Q: The target is a C-type lectin domain-containing protein from Hyloidea, possibly just one domain of it: MVAHTRFKGVEGRGKRICTPCPVGWKMVGSSCYFVSNEDVSWDLARDECYKMNSILVMVKDKTESDNLKTLFTKNKRYWIGLRRDPSEIHIWKWLDGTQMTFSNWAVNEPNNDSGREHCGETISGPWNDRNCGDKLFYICRKIKTC

The starting design is a 65-residue minibinder: QSPEDDFDELLLRFIQRYLAYRRRRRRRRRRRGGRRRSSRDDYDDDDAFEDLLAELRRALREHQQ

Predicted starting complex, target first:
Amino acid sequence: MVAHTRFKGVEGRGKRICTPCPVGWKMVGSSCYFVSNEDVSWDLARDECYKMNSILVMVKDKTESDNLKTLFTKNKRYWIGLRRDPSEIHIWKWLDGTQMTFSNWAVNEPNNDSGREHCGETISGPWNDRNCGDKLFYICRKIKTC
Amino acid sequence: QSPEDDFDELLLRFIQRYLAYRRRRRRRRRRRGGRRRSSRDDYDDDDAFEDLLAELRRALREHQQ
């Protein structure tokens, strides 16, 4: 039996079984994550994830938060797929357009320190708001296509 | 049929449409001879993103119904 990266799960489990994680990606739980080795602005990070059929990670529950803990390098900051709603500054939304409900903000965050902190980052787990133009590393979650 | 798998398919469709739109806008800018950085092109890209995002949100609501 030859293993291929394209695995559809046609053996009675349906086509929901996606390919194994691409080379250079890490499997945590049932998901694949890419941790960048460059720092970039939030918008560029979003687009780079999109180019890889993936999305800046959305930390919608504790399970996703726990998955990410194994990926962090100490003292590195990572963009996540969280951004202030442009029309309602107190509302945060994920990149799929859903409003944030699970919260893992660090103590006293979000503080909008300069009035221009509209994007979400993580530092070893907790979140902080930050200027979207700053350059940070980023984490993508692979979108399953099966 | 996992709902998460269907959600991911909708999300991927949104992403591919956005990337295709971005490619078309870049081609148009080159054919017109370039010109602007913080111009109407930037506004058009933001509008297109928001339009596509609104479509995604609608599809997700309908999927959950």

Where does it sit?

A: Its two helices cover the target's helical Arg46, Asp47 and Tyr50, strand residue Ile55, and loop residues Asp96, Gly97 and Ile143. All structures and outcomes here are computed, not measured. Each step mutates the parent, the best binder so far.

Q: Classify serine in place of Asp6, methionine in place of Leu12 and isoleucine in place of Leu56.

A: Strongly affinity-reducing, by prediction, with no reliable pose. The parent's Leu12 touches target Asn53 and Leu56 touches target Asp96. Reshaping either could spoil the fit.

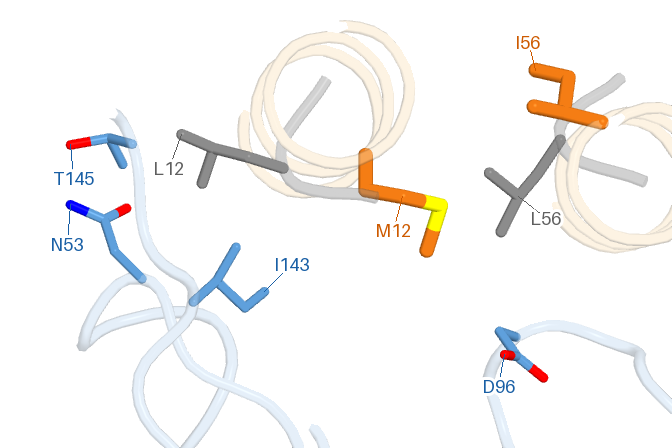
Met12 and Ile56 overlaid on the parent's pose near target Asn53 and Asp96, with old side chains gray, new ones orange and target residues blue. The close-ups each come from a single predicted structure, whose polar contacts are dashed; the text goes by what most predictions agree on, which may be fewer bonds.

Q: How does it bind with serine in place of Asp6, phenylalanine in place of Leu11 and asparagine in place of Arg57?

A: Far more weakly, the model predicts, and its placement is uncertain. Leu11 nestles against target Ile55 and Ile143, where a ring may not fit. Arg57's hydrogen bond to the target's Gly97 backbone is also at stake.

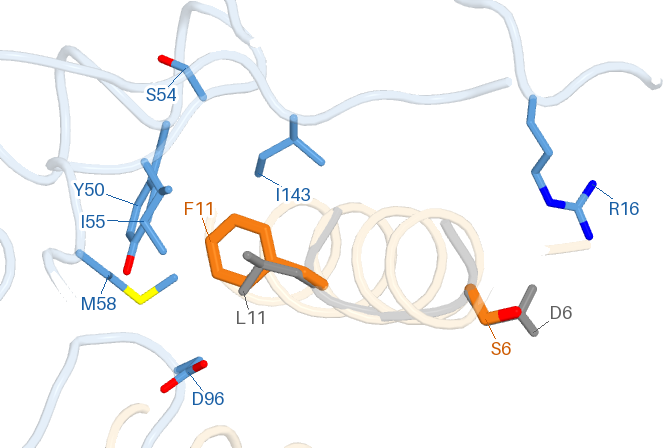
Phe11 and Ser6 overlaid on the parent's pose, with target Ile55 and Ile143.

Q: Keep or cut valine in place of Leu11, leucine in place of Ile15 and valine in place of Leu19?

A: Cut; predicted binding worsens sharply, without a dependable pose. These first-helix residues cover target Ile55, Ile143, Tyr50 and Lys51, which shorter valines may struggle to reach.

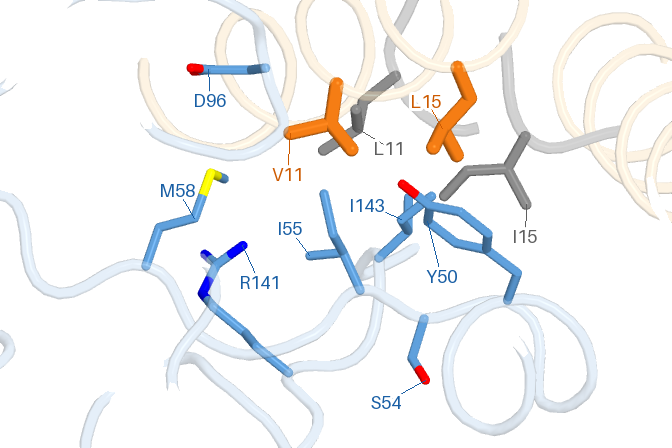
Val11 and Leu15 with target Tyr50, Ile55 and Ile143.

Q: How would you class asparagine in place of Asp46?

A: As affinity-enhancing in the model, so this becomes the parent. Neither second-helix residue touches the target steadily, so contacts don't explain the gain.

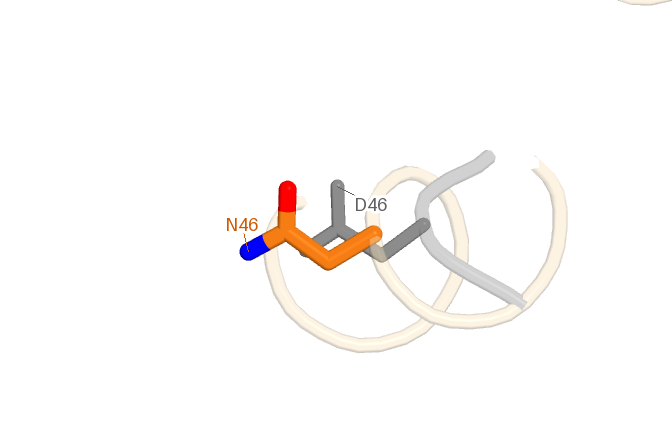
Asn46, with no target residue near enough to draw.

Q: Describe binding with phenylalanine in place of Leu53, tyrosine in place of Leu56 and glutamate in place of Ala59.

A: It is predicted to be tighter, and all three carry forward. Position 53 moves from target Asp96 and Gly97 to Leu95, a good hydrophobic partner for a ring. Tyr56 still touches target Asp96 and adds a hydrogen bond to its backbone, while Glu59 makes no lasting contact. Binder Tyr18 gains target Asp47, though binder Phe7 loses target Asp96. The aromatics plausibly help, but neither is isolated.

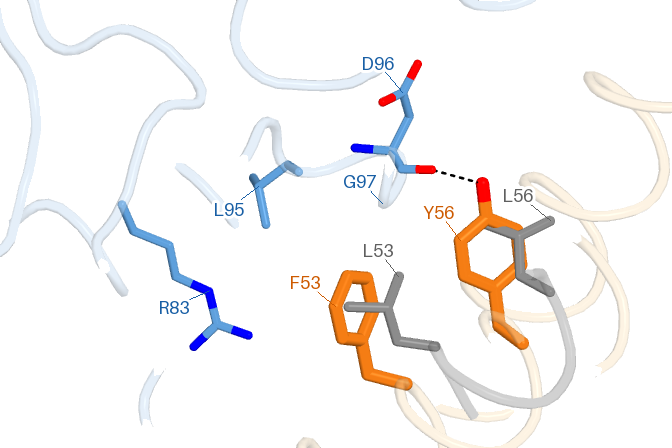
Phe53 and Tyr56 with target Leu95 and Asp96.

Q: Your call on isoleucine in place of Leu12, alanine in place of Leu19 and methionine in place of Tyr56?

A: Cut; computed binding drops steeply and no clear pose emerges. Methionine lacks Tyr56's hydrogen-bonding hydroxyl, alanine offers target Tyr50 little surface, and isoleucine reshapes the contact with target Ile143. Any could matter.

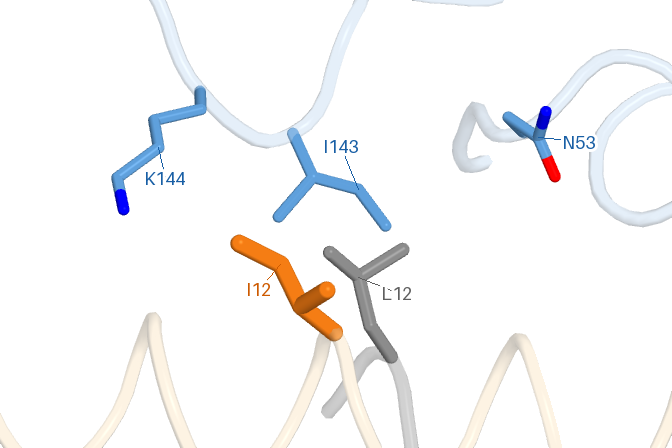
Ile12 with target Asn53 and Ile143.

Q: Classify alanine in place of Glu9, glutamate in place of Gln16 and aspartate in place of Glu50.

A: Affinity-reducing, as modelled. Position 16 loses its hydrogen bond to target Asn53, and position 50 its salt bridge to target Arg83. Either loss might contribute; position 9 has no steady contact before or after.

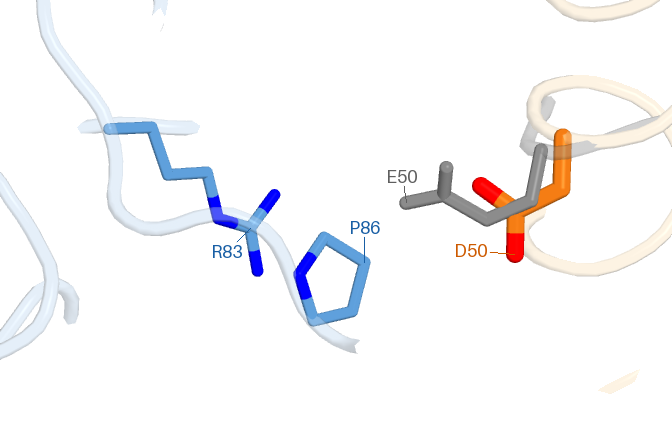
Asp50 with target Arg83 and Pro86.

Q: How does alanine in place of Tyr18 compare with the parent?

A: Predicted binding is far weaker, with no trustworthy pose. Tyr18 hydrogen-bonds to target Arg46 and Asp47 and rests against Asp47 and Tyr50. Alanine has neither ring nor hydroxyl, and this lone mutation suggests Tyr18 is an anchor.

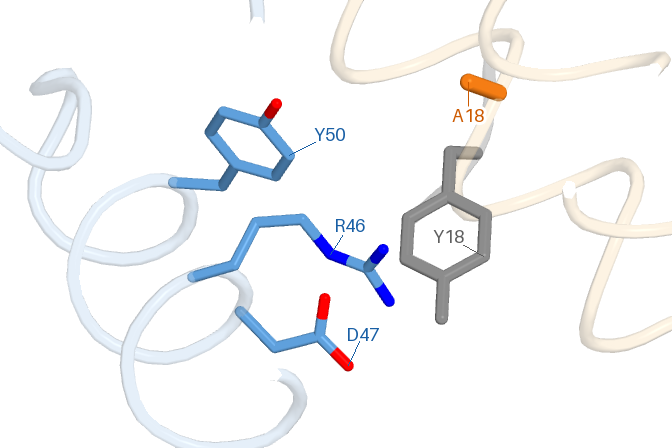
Ala18 with target Arg46, Asp47 and Tyr50.

Q: Keep, cut or indifferent on glutamate in place of Asp5?

A: Indifferent; predicted binding is about flat, and the parent stays. Asp5 has no stable contact, and the longer acid only grazes target Arg16 and Cys146.

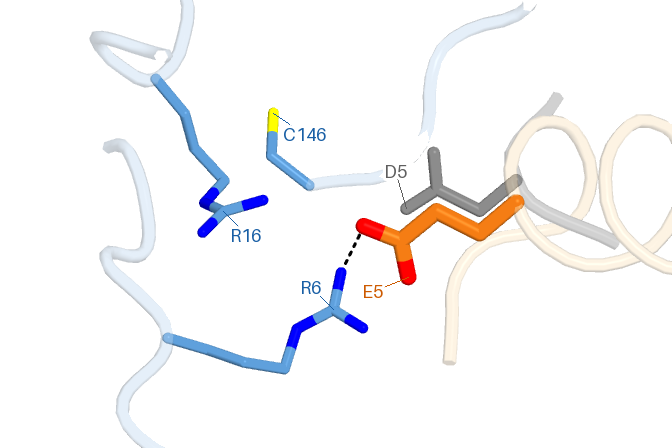
Glu5 with target Arg16 and Cys146.

Q: Which class fits aspartate in place of Phe14, asparagine in place of Tyr18 and alanine in place of Leu60?

A: Heavily affinity-reducing, by prediction, with the pose unresolved. Both parent rings lie against target Tyr50, and Leu60 meets target Gly97. Small replacements probably leave these surfaces uncovered.

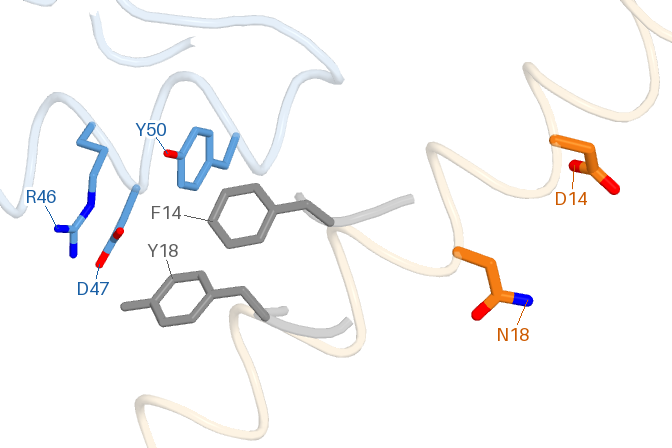
Asn18 and Asp14 overlaid on the parent's pose, with target Arg46, Asp47 and Tyr50.

Q: Describe the effect of glutamate in place of Asp8, tyrosine in place of Leu12 and valine in place of Tyr18.

A: Much weaker binding is expected, and the model cannot place the binder reliably. Valine cannot supply Tyr18's hydrogen bonds, which may be reason enough, though both other mutations enlarge residues touching target Ile143.

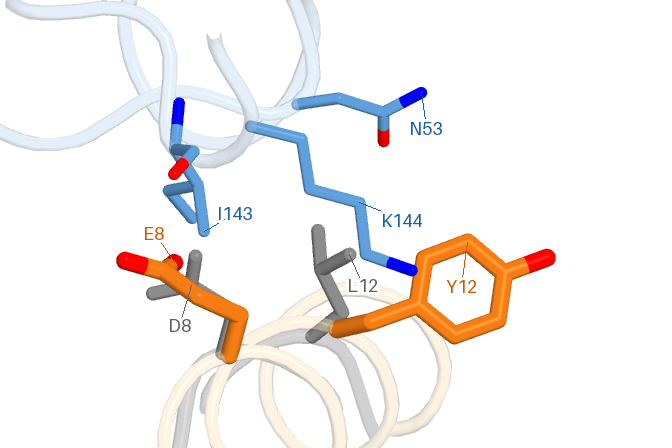
Tyr12 and Glu8 overlaid on the parent's pose, with target Asn53 and Ile143.

Q: Your verdict on glutamate in place of Leu12, valine in place of Ile15 and isoleucine in place of Phe53?

A: Cut; modelled binding is far worse, with no convincing pose. Glutamate would put charge beside the target's nonpolar Ile143, while the others shrink side chains covering target Tyr50 and Leu95.

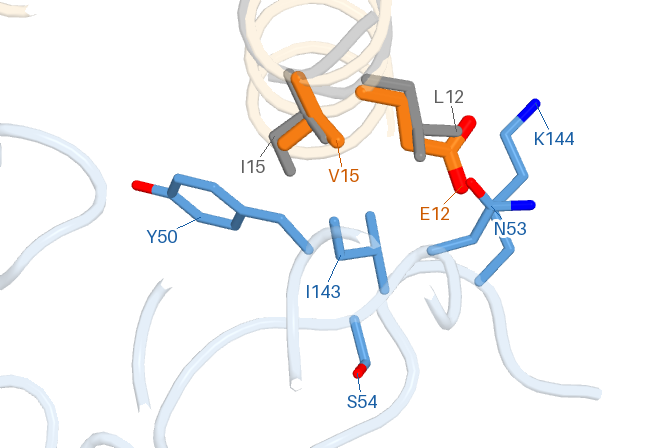
Glu12 and Val15 overlaid on the parent's pose, with target Tyr50, Asn53 and Ile143.

Q: Classify alanine in place of Arg28, glutamate in place of Gly34 and histidine in place of Asp44.

A: Affinity-enhancing, by prediction, giving a new parent. None of these positions, in the helices or their connecting loop, holds a target contact before or after, so the reason is unclear.

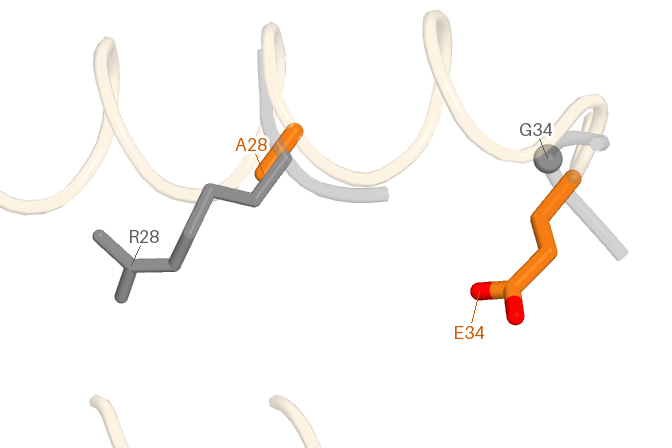
Ala28 and Glu34, with no target residue within drawing range.

Q: How does it bind with isoleucine in place of Ser2, glutamine in place of Asp5 and threonine in place of Arg57?

A: About as the parent does, the model says, so these are dropped. Position 2 stays uninvolved, and position 5 loses a faint touch on target Arg16. Threonine removes a positive charge near target Lys93 but only skims target Gly97.

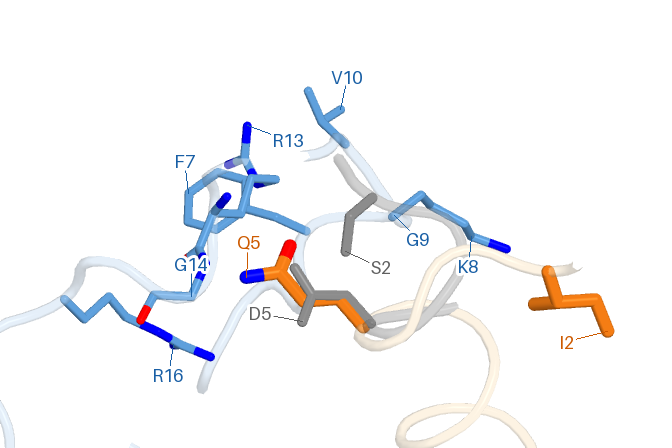
Gln5 and Ile2 near target Arg13 and Arg16, with the parent overlaid on the new pose.

Q: Keep or cut proline in place of Glu9, phenylalanine in place of Leu19 and lysine in place of Phe49?

A: Cut; predicted binding falls a long way, and the pose changes. Proline, which tends to disrupt helices, forfeits the salt bridge Glu9 now makes with target Lys144. Phe19 keeps target Tyr50 but loses Lys51. Lys49 trades a ring against target Arg46 and Tyr50 for a likely repulsive charge beside that arginine.

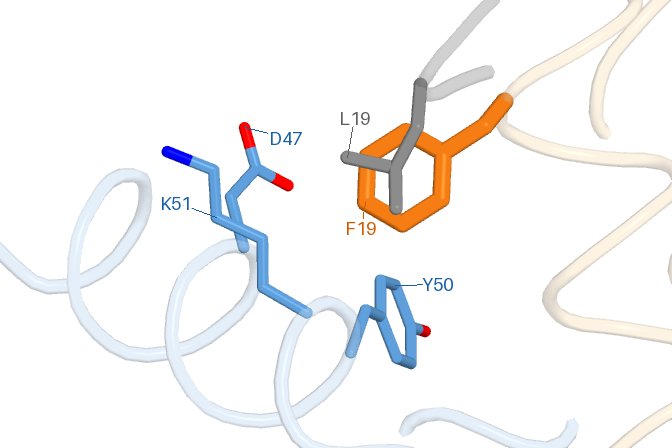
Phe19 with target Asp47, Tyr50 and Lys51.

Q: How do you class arginine in place of Asp42, aspartate in place of Glu50 and glutamate in place of Arg57?

A: As affinity-enhancing in the prediction, and all are kept. Position 42, previously unengaged, forms a salt bridge with target Asp43, hydrogen-bonds to Ser41 and touches Leu44. Glu57 turns a like-charge pairing with target Lys93 into a salt bridge, despite nearby target Asp85. Asp50 retains the bridge to target Arg83 this time and adds Pro86, so aspartate can evidently reach. Binder Asn46 gains hydrogen bonds to target Asp43 and Arg46, while contacts with target Asn53 lapse. Better charge matching probably helps, though no mutation earns sole credit.

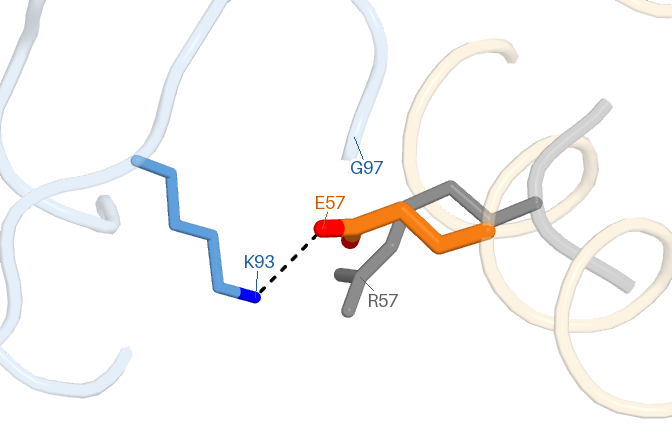
Glu57 with target Lys93 and Gly97.

Q: Describe binding with glutamate in place of Asp8.

A: It is predicted to be weaker, so Asp8 stays. Both acids touch target Ile143, but binder Tyr18 loses target Asp47 and binder Arg42 loses target Ser41. The extra length may nudge the binder out of position.

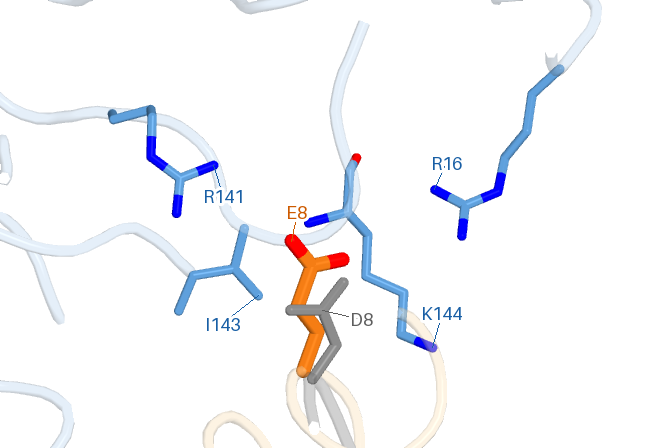
Glu8 with target Arg141, Ile143 and Lys144.

Q: Your call on leucine in place of Phe7, asparagine in place of Tyr18 and arginine in place of Tyr56?

A: Cut; computed binding worsens greatly and the pose shifts. Leu7 loses the contact Phe7 has regained with target Asp96, whereas Arg56 preserves Tyr56's contacts there. Asn18 still touches target Tyr50 but loses Arg46 and Asp47, consistent with the other Tyr18 replacements.

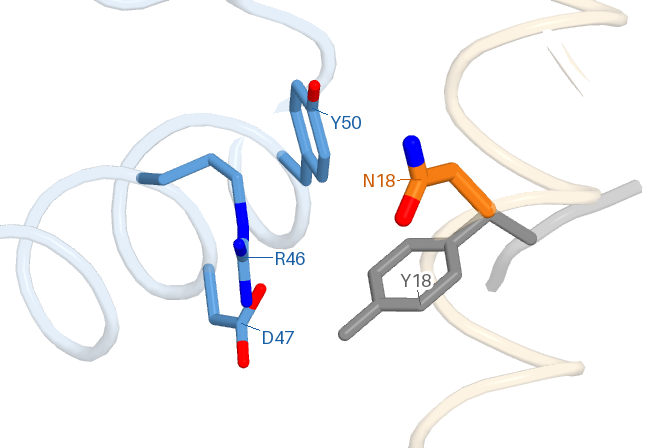
Asn18 with target Arg46, Asp47 and Tyr50.

Q: Which design is best overall?

A: The parent that introduces Arg42, Asp50 and Glu57, also carrying Ala28, Glu34, His44, Asn46, Phe53, Tyr56 and Glu59. It is predicted to bind far better than the start, with a confidently modelled interface: QSPEDDFDELLLRFIQRYLAYRRRRRRARRRRGERRRSSRDRYHDNDAFDDLFAEYERELREHQQ

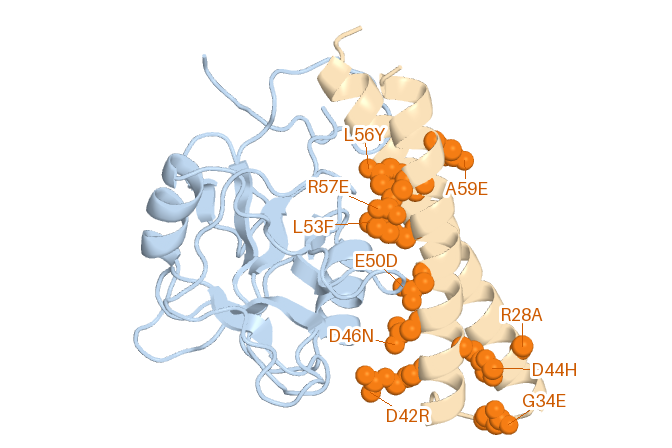
The final complex, target pale blue and binder pale orange, with side chains differing from the start as orange spheres.

Q: What does this target want from a binder?

A: On the first helix, the predictions favor Tyr18, whose ring and hydroxyl engage target Arg46, Asp47 and Tyr50, and the short acid Asp8. Both are supported by single mutations. Grouped mutations suggest keeping aliphatic Leu11, Leu12, Ile15 and Leu19 over target Ile55, Ile143 and Tyr50.

On the second helix, they favor aromatic Phe49, Phe53 and Tyr56 along target Tyr50, Leu95 and Asp96, with polar Asn46 beside target Asp43 and Arg46. Charges are best matched: binder Arg42 to target Asp43, binder Asp50 to target Arg83, and binder Glu57 to target Lys93.

They argue against replacing Tyr18 with smaller residues or lengthening Asp8 and, less certainly, against shrinking or charging the hydrophobic contacts or putting proline in the first helix.